# Interface substitutions in a nanobody designed against an AbrB/MazE/SpoVT family protein

Target, an AbrB/MazE/SpoVT family DNA-binding domain-containing protein from Thermoprotei: MASGVKPRRGSRGLPIETLPYKVRIYSNNQVLVPARLVRKLGIQNLRYAVVRIRIQDSVYTLHVKLLRTKYTDSRQFTIPKEIREKHGLSTNSEVEILDIGPPESPSQQATGSGAPG

Starting binder, a nanobody (VHH) of 124 residues: QVQLVESGGGLVQPGGSLRLSCAASGFTLSFLTLGWFRQDPGKEREFVAALKKDGSSTAYADSVKGRFTISRDNAKNTLYLQMNNPKPEDTAVYYCARGWSFLTTYSASRFFYWGQGTQVTVSS

A model of the two together, with the target as the first chain:
Amino acid sequence: MASGVKPRRGSRGLPIETLPYKVRIYSNNQVLVPARLVRKLGIQNLRYAVVRIRIQDSVYTLHVKLLRTKYTDSRQFTIPKEIREKHGLSTNSEVEILDIGPPESPSQQATGSGAPG
Amino acid sequence: QVQLVESGGGLVQPGGSLRLSCAASGFTLSFLTLGWFRQDPGKEREFVAALKKDGSSTAYADSVKGRFTISRDNAKNTLYLQMNNPKPEDTAVYYCARGWSFLTTYSASRFFYWGQGTQVTVSS
Repeated sequence: MASGVKPRRGSRGLPIETLPYKVRIYSNNQVLVPARLVRKLGIQNLRYAVVRIRIQDSVYTLHVKLLRTKYTDSRQFTIPKEIREKHGLSTNSEVEILDIGPPESPSQQATGSGAPG
Repeated sequence: QVQLVESGGGLVQPGGSLRLSCAASGFTLSFLTLGWFRQDPGKEREFVAALKKDGSSTAYADSVKGRFTISRDNAKNTLYLQMNNPKPEDTAVYYCARGWSFLTTYSASRFFYWGQGTQVTVSS
């Protein structure tokens, strides 16, 4: 029994594994951040994030809690009710995640320890 | 767990060259926008150069265009700044930084992980 090979090589930038990506809202009003993207971004340790999201013709900057799963590095976060109501979003509505980063950047403290000599 | 470590700073003569390195860990550098900034004592950090996630787009401050080149080595997860024909005004602490993946401007406020910095001194 030879198993077929299918190799998804990720050519052409599979949307789920890169930014930006489109995603549909789950019935619990949450959207997925795929595990491979979480690892590529290095955000496995974030409890909270800032997300830039496009909904129809509007772009929002959201401060969200990243929800974990027990078995994977994937994350989910909730689309705020105010935004869902403003745009008439429901289960399976599509949104586009433009960017994800930490809620507060340590960039203003990059020189906190002096480099030796 | 995200870490950026600069190296390669030091003294250089005007007209010479120097190559800065930034070793990255905890993320895939080819996926994100990376940049170099520099800072004089008592001043705000100044943008020097940026490289977009796919490596096809670069941006440079006007003061360094044609003299400095940003590049990366994905196998080593390392970002570089080649400094050719440096001038005394290029003397500064140079920082490697990682920012949002979808940037159209390169102010320091758009970058959220930073290295410790490496001193570059161009003799006068």

Residues were numbered sequentially along each chain, not by an antibody scheme. All structures and effects on binding came from computation, and none was measured experimentally.

The site had two parts. The first, a target helix carrying Leu37, Lys40 and Leu41 together with the Glu17 to Leu19 loop, was met by CDR1, CDR2 and the base of CDR3. The second, formed by target strand residues Val50 and Asp99 to Gly101 and the adjoining Pro102, was met by CDR3. There, binder Trp100 lay against the strands and binder Ser101 hydrogen-bonded to target Asp99. Each mutant was built on and compared with the best design so far, termed the template.

## Helix and strand contacts

The first mutant carried T28G+R98N. Binder Thr28 had shared a main-chain hydrogen bond with target Lys40, and binder Arg98 had bonded to the backbone of target Leu41. With both substitutions applied, contact with the target was predicted to weaken. No reliable binding mode emerged. Glycine may have loosened CDR1, but its effect could not be separated from that of R98N.

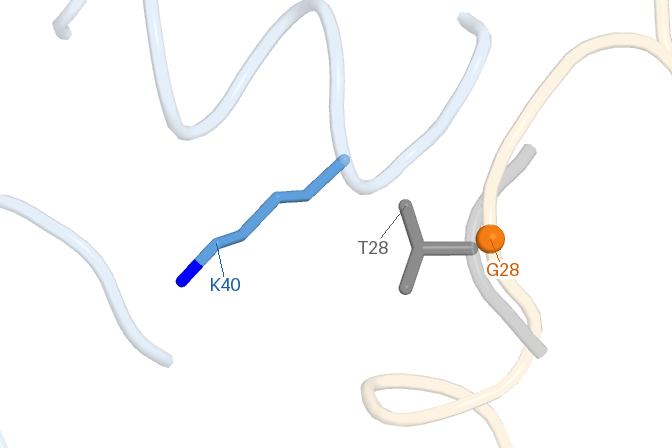
T28G near target Lys40, overlaid on the template's pose, with the old residue in gray, the new in orange and the target in blue. Here and below, any dashes link polar atoms that lie close in one sampled model; the text goes by what most predictions agree on, which may be fewer bonds.

F112D replaced a CDR3 phenylalanine that rested against target Pro102. Relative to the template, it made the modelled interaction weaker. The binder could not be placed with confidence. Aromatic rings stack well on proline, and a small, charged aspartate was probably a poor substitute.

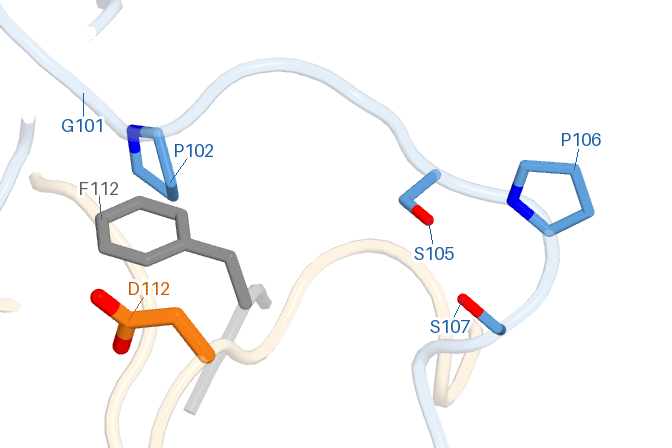
F112D beside target Gly101, Pro102 and Ser105 to Ser107.

In L34M+F102N, binder Leu34 had made no stable target contact, while binder Phe102 had only grazed target Arg52, Leu98 and Asp99. Introducing the pair increased the predicted affinity, and this mutant became the template. Binder Asn102 formed a hydrogen bond through its backbone to target Asp99, whereas Met34 stayed out of the interface. Better seating of CDR3 or altered packing within the nanobody could have been responsible.

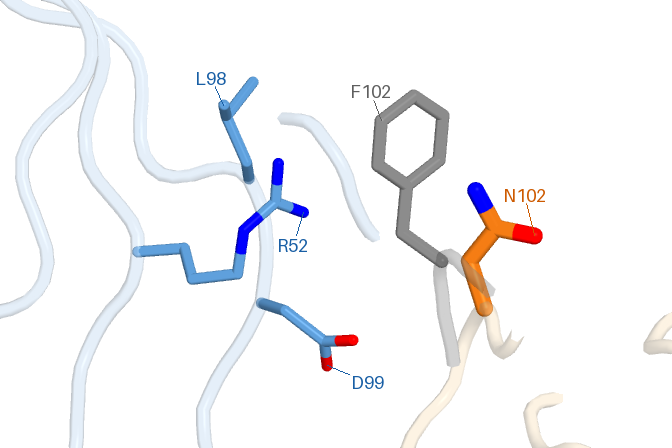
F102N beside target Arg52, Leu98 and Asp99.

## CDR1 against the helix

L32Y altered a CDR1 leucine in marginal contact with target Leu41. Taken alone, this mutant was expected to bind far less tightly than the template. It gave no dependable complex, leaving open whether the ring's bulk or its hydroxyl was at fault.

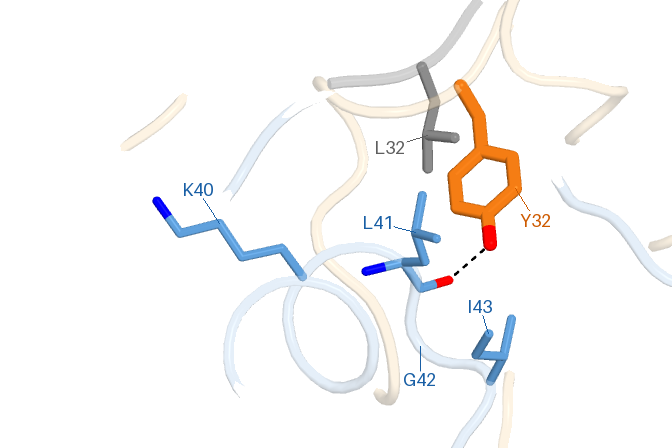
L32Y beside target Lys40 to Ile43.

F31L+N102F changed binder Phe31, which lay against target Glu17, Thr18 and Lys40, and reverted binder Asn102, whose backbone bonded to target Asp99. The pair was a computed gain for binding and was carried forward. Leu31 contacted target Thr18, Lys40 and Leu41, and binder Phe27 also reached that leucine. The restored Phe102 kept the backbone bond, which therefore did not require asparagine, and leaned on target Arg52. The smaller leucine may have let CDR1 settle against the helix, although neither substitution was isolated.

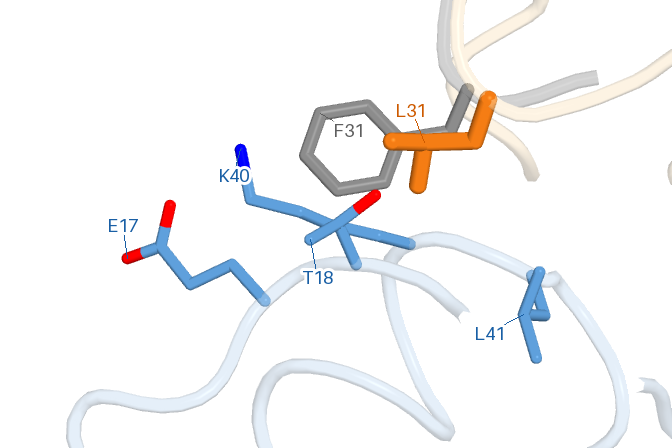
F31L among target Glu17, Thr18, Lys40 and Leu41.

## The base of CDR3 and the CDR2 contact

F112L exchanged the binder's ring on target Pro102 for an aliphatic side chain. Following this substitution, the target was predicted to be bound far worse than by the template. No trustworthy placement was found. Hydrophobicity alone thus seemed insufficient, consistent with a need for a flat aromatic face against the proline.

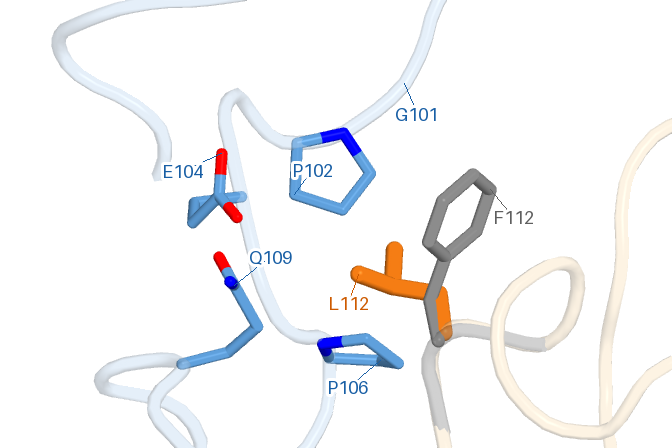
F112L overlaid on the template's pose, near target Gly101, Pro102 and Glu104.

K53G+F112P replaced the same ring along with binder Lys53 in CDR2, which hydrogen-bonded to the backbone of target Leu19. When both were applied, contact with the target was expected to weaken greatly. The binding mode became uncertain. Both parts of the site lost a contacting side chain, and proline may also have distorted CDR3.

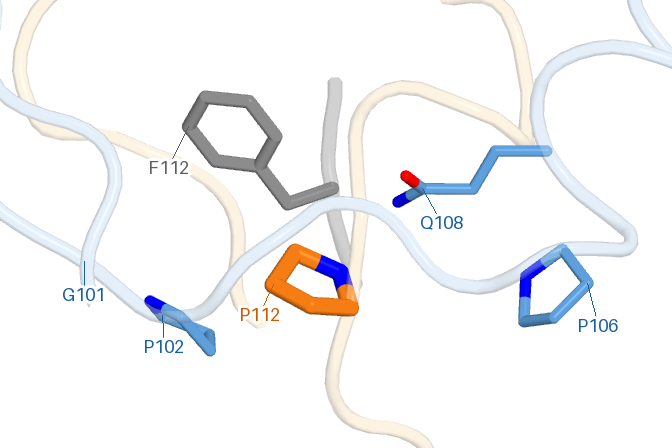
F112P near target Gly101, Pro102, Pro106 and Gln108.

R98A truncated the CDR3 arginine that bonded to the backbone of target Leu41. It made the computed interaction stronger than the template's and was retained. Ala98 had no persistent target contact, but the binder shifted, and its Tyr113 gained hydrogen bonds to the backbone of target Leu41 and Gly42. Removing the long, charged side chain plausibly opened the end of the helix to the tyrosine. The earlier mutant containing R98N had shown no such benefit, but it had a different side chain, an earlier template and a second substitution.

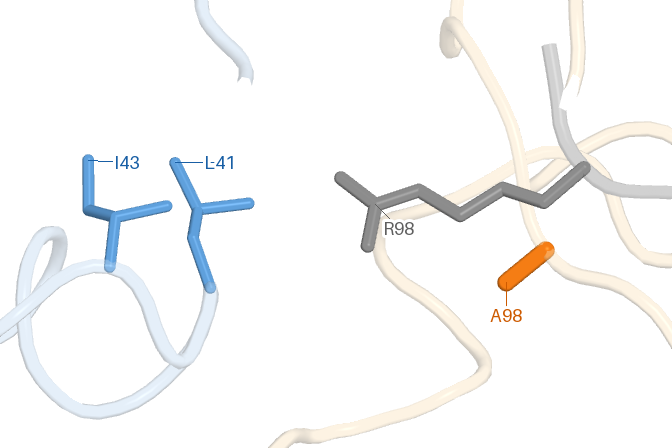
R98A near target Leu41 and Ile43.

In T105S+F112P, binder Thr105 had lacked a stable target contact, while binder Phe112 now covered target Gly101 and Pro102. Introducing the pair sharply decreased the predicted affinity. The complex could not be modelled reliably. Given the single substitutions at position 112, loss of the ring was the likelier cause.

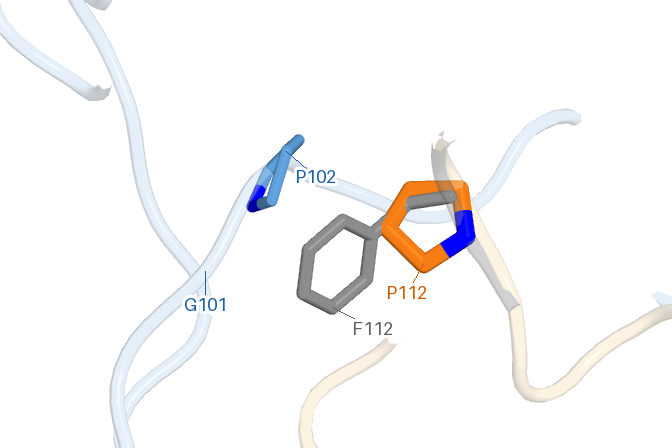
F112P overlaid on the template's pose, beside target Gly101 and Pro102.

S109G+Y113S changed binder Ser109, which brushed target Glu104, and binder Tyr113, which bonded to the main chain of target Leu41 and Gly42. This mutant was modelled as binding much less tightly than the template. Its position on the target was unresolved. Serine was probably too short to replace the tyrosine's bonds, though added flexibility from glycine may have contributed.

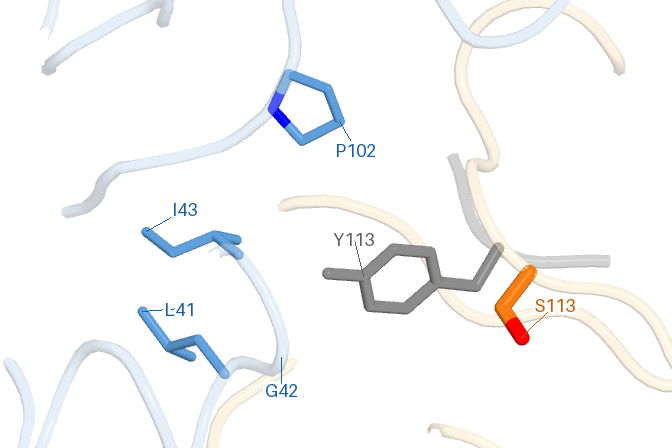
Y113S near target Leu41, Gly42, Ile43 and Pro102.

## The helix end and the neighbouring loop

L32F returned to the binder leucine that only skimmed target Leu41. It was a predicted gain for binding and entered the template. Phe32 sat firmly against that target leucine, and elsewhere binder Arg110 formed a salt bridge with target Glu104. The larger nonpolar side chain appeared to fill spare room at the helix. This pointed to the hydroxyl as the difficulty in L32Y, although the template had changed in between.

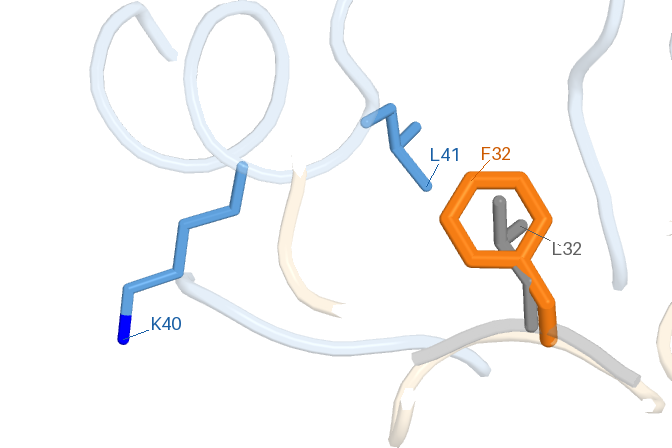
L32F beside target Lys40 and Leu41.

Y113T put threonine in place of the binder tyrosine bonded to the backbone of target Leu41 and Gly42. After this substitution, the target was expected to be bound far more poorly than by the template. Thr113 made no lasting contact. A hydroxyl apparently served here only on a side chain long enough to reach the target's main chain.

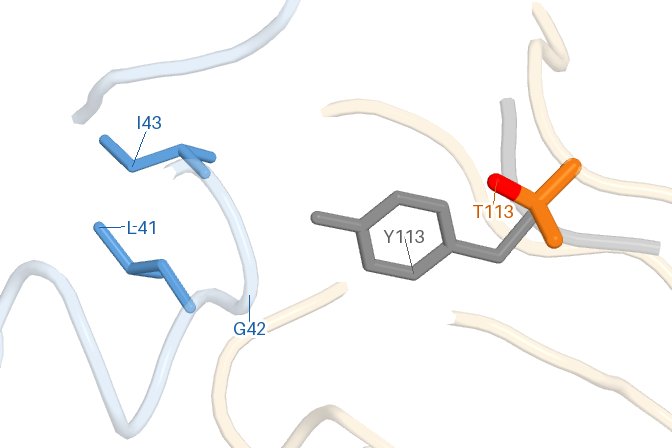
Y113T near target Leu41, Gly42 and Ile43.

K53W replaced the CDR2 lysine bonded to the backbone of target Leu19. With it applied, contact with the target was computed to weaken markedly. The binder moved, and Trp53 found no stable partner. A slender, flexible lysine can bring its amine to a backbone carbonyl, a role the bulky indole probably could not fill.

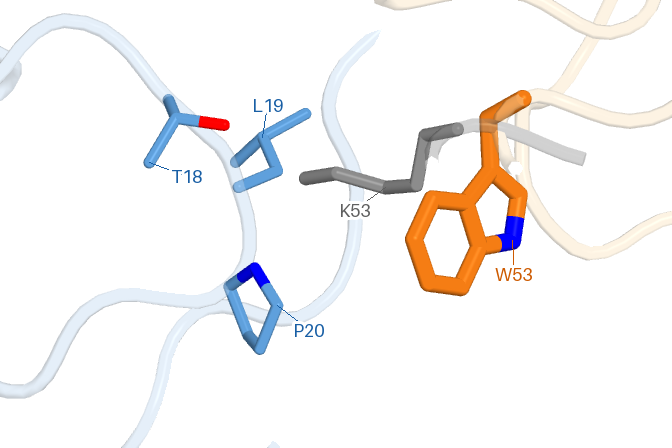
K53W near target Thr18, Leu19 and Pro20.

T28W+F32Y changed binder Thr28, which touched target Lys40 and shared a main-chain bond with it, and binder Phe32, which rested on target Leu41. Relative to the template, the pair made the predicted interaction far weaker. Yet both positions kept their contacts, Tyr32 added a hydrogen bond to the backbone of target Leu41, and binder Phe102 gained a backbone bond to target Asp99. The contacts did not explain the loss. A cost for burying the hydroxyl would fit L32Y as well, but an effect of Trp28 was not excluded.

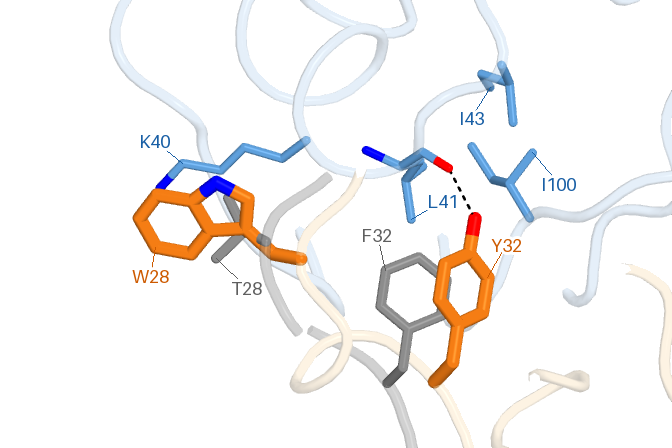
T28W and F32Y near target Lys40, Leu41, Ile43 and Ile100.

## The middle of CDR3 and the CDR1 patch

In S101A+A108L, binder Ser101 had bonded to target Asp99 through both backbone and side chain, while binder Ala108 had no consistent contact. Introducing the pair left the predicted affinity about unchanged, and the template was kept. The binder shifted, with Ala101 retaining only the backbone bond. Binder Phe102 traded its packing against target Arg52 and Asp99 for a backbone bond to the latter, and binder Arg110 lost its salt bridge. The new bond may have offset these losses.

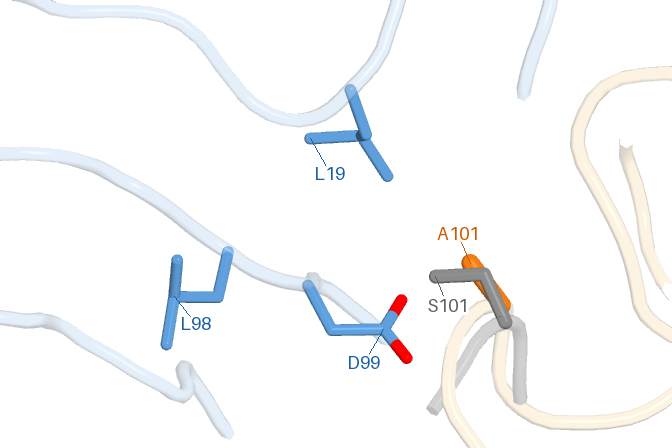
S101A near target Leu19, Leu98 and Asp99.

L31D placed a charge at the binder position nestled against target Thr18, Lys40 and Leu41. On its own, this substitution was expected to give far looser binding than the template. No credible arrangement of the complex was obtained. Despite the nearby lysine, the patch seemed to favor nonpolar side chains, probably because a carboxylate is costly to strip of water.

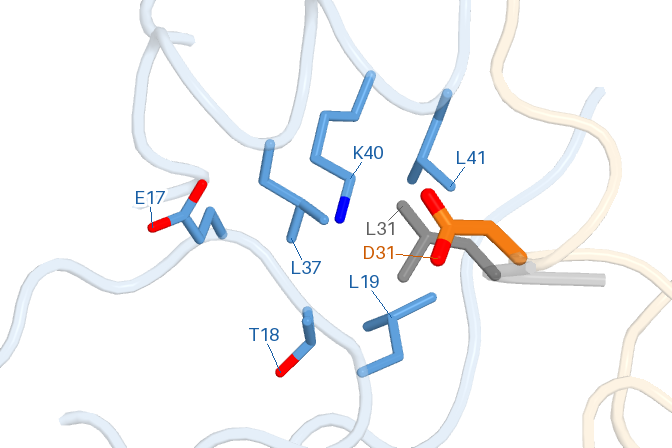
L31D among target Glu17 to Leu19, Leu37, Lys40 and Leu41.

A108L alone enlarged the CDR3 alanine that lacked a stable target contact. It was roughly binding-neutral in the model and was not adopted. Leu108 also stayed clear of the target, and the bridge from binder Arg110 to target Glu104 was again lost. That bridge therefore appeared to add little, as did the binder's Ser101 hydroxyl, judging by the similar result for S101A+A108L.

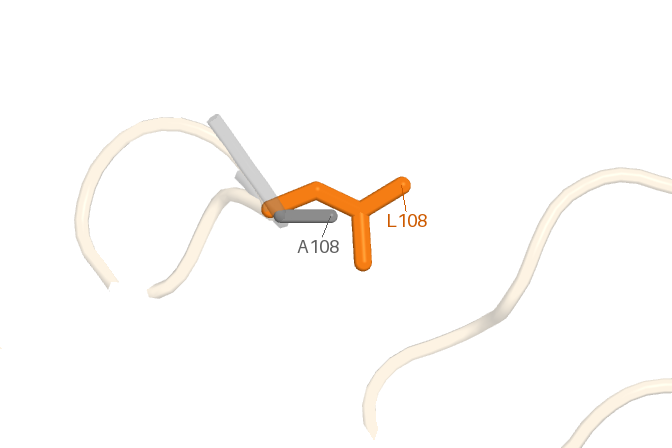
A108L, with no target residue close enough to be drawn.

## The whole interface

The best design carried F31L+L32F+L34M+R98A, with position 102 back at its original phenylalanine. It was predicted to bind far better than the starting nanobody, and its interface was modelled with confidence.

Final binder: QVQLVESGGGLVQPGGSLRLSCAASGFTLSLFTMGWFRQDPGKEREFVAALKKDGSSTAYADSVKGRFTISRDNAKNTLYLQMNNPKPEDTAVYYCAAGWSFLTTYSASRFFYWGQGTQVTVSS

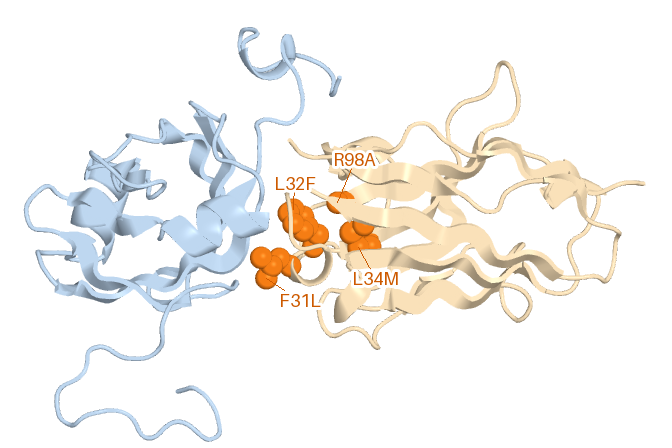
The final complex, with the target in pale blue, the binder in pale orange and the side chains that differ from the start as orange spheres.

At the target helix, the predictions favored nonpolar CDR1 side chains around target Leu41, namely leucine at binder position 31 and phenylalanine at 32, beside the main-chain bond from binder Thr28 to target Lys40. They also favored long hydrogen-bond donors directed at the target backbone: binder Lys53 to target Leu19, and binder Tyr113 to target Leu41 and Gly42, with a small alanine at binder position 98 apparently making room.

At the strands, the favored design kept binder Phe112 on target Pro102 and binder residues 101 and 102 alongside target Asp99. Binder Trp100 covered target Val50 and Asp99 to Gly101, though it was never varied. Binder positions 101 and 108 tolerated the substitutions tried. The predictions argued against aspartate at binder position 31, tyrosine at 32, tryptophan at 53, nonaromatic residues at 112 and short side chains at 113.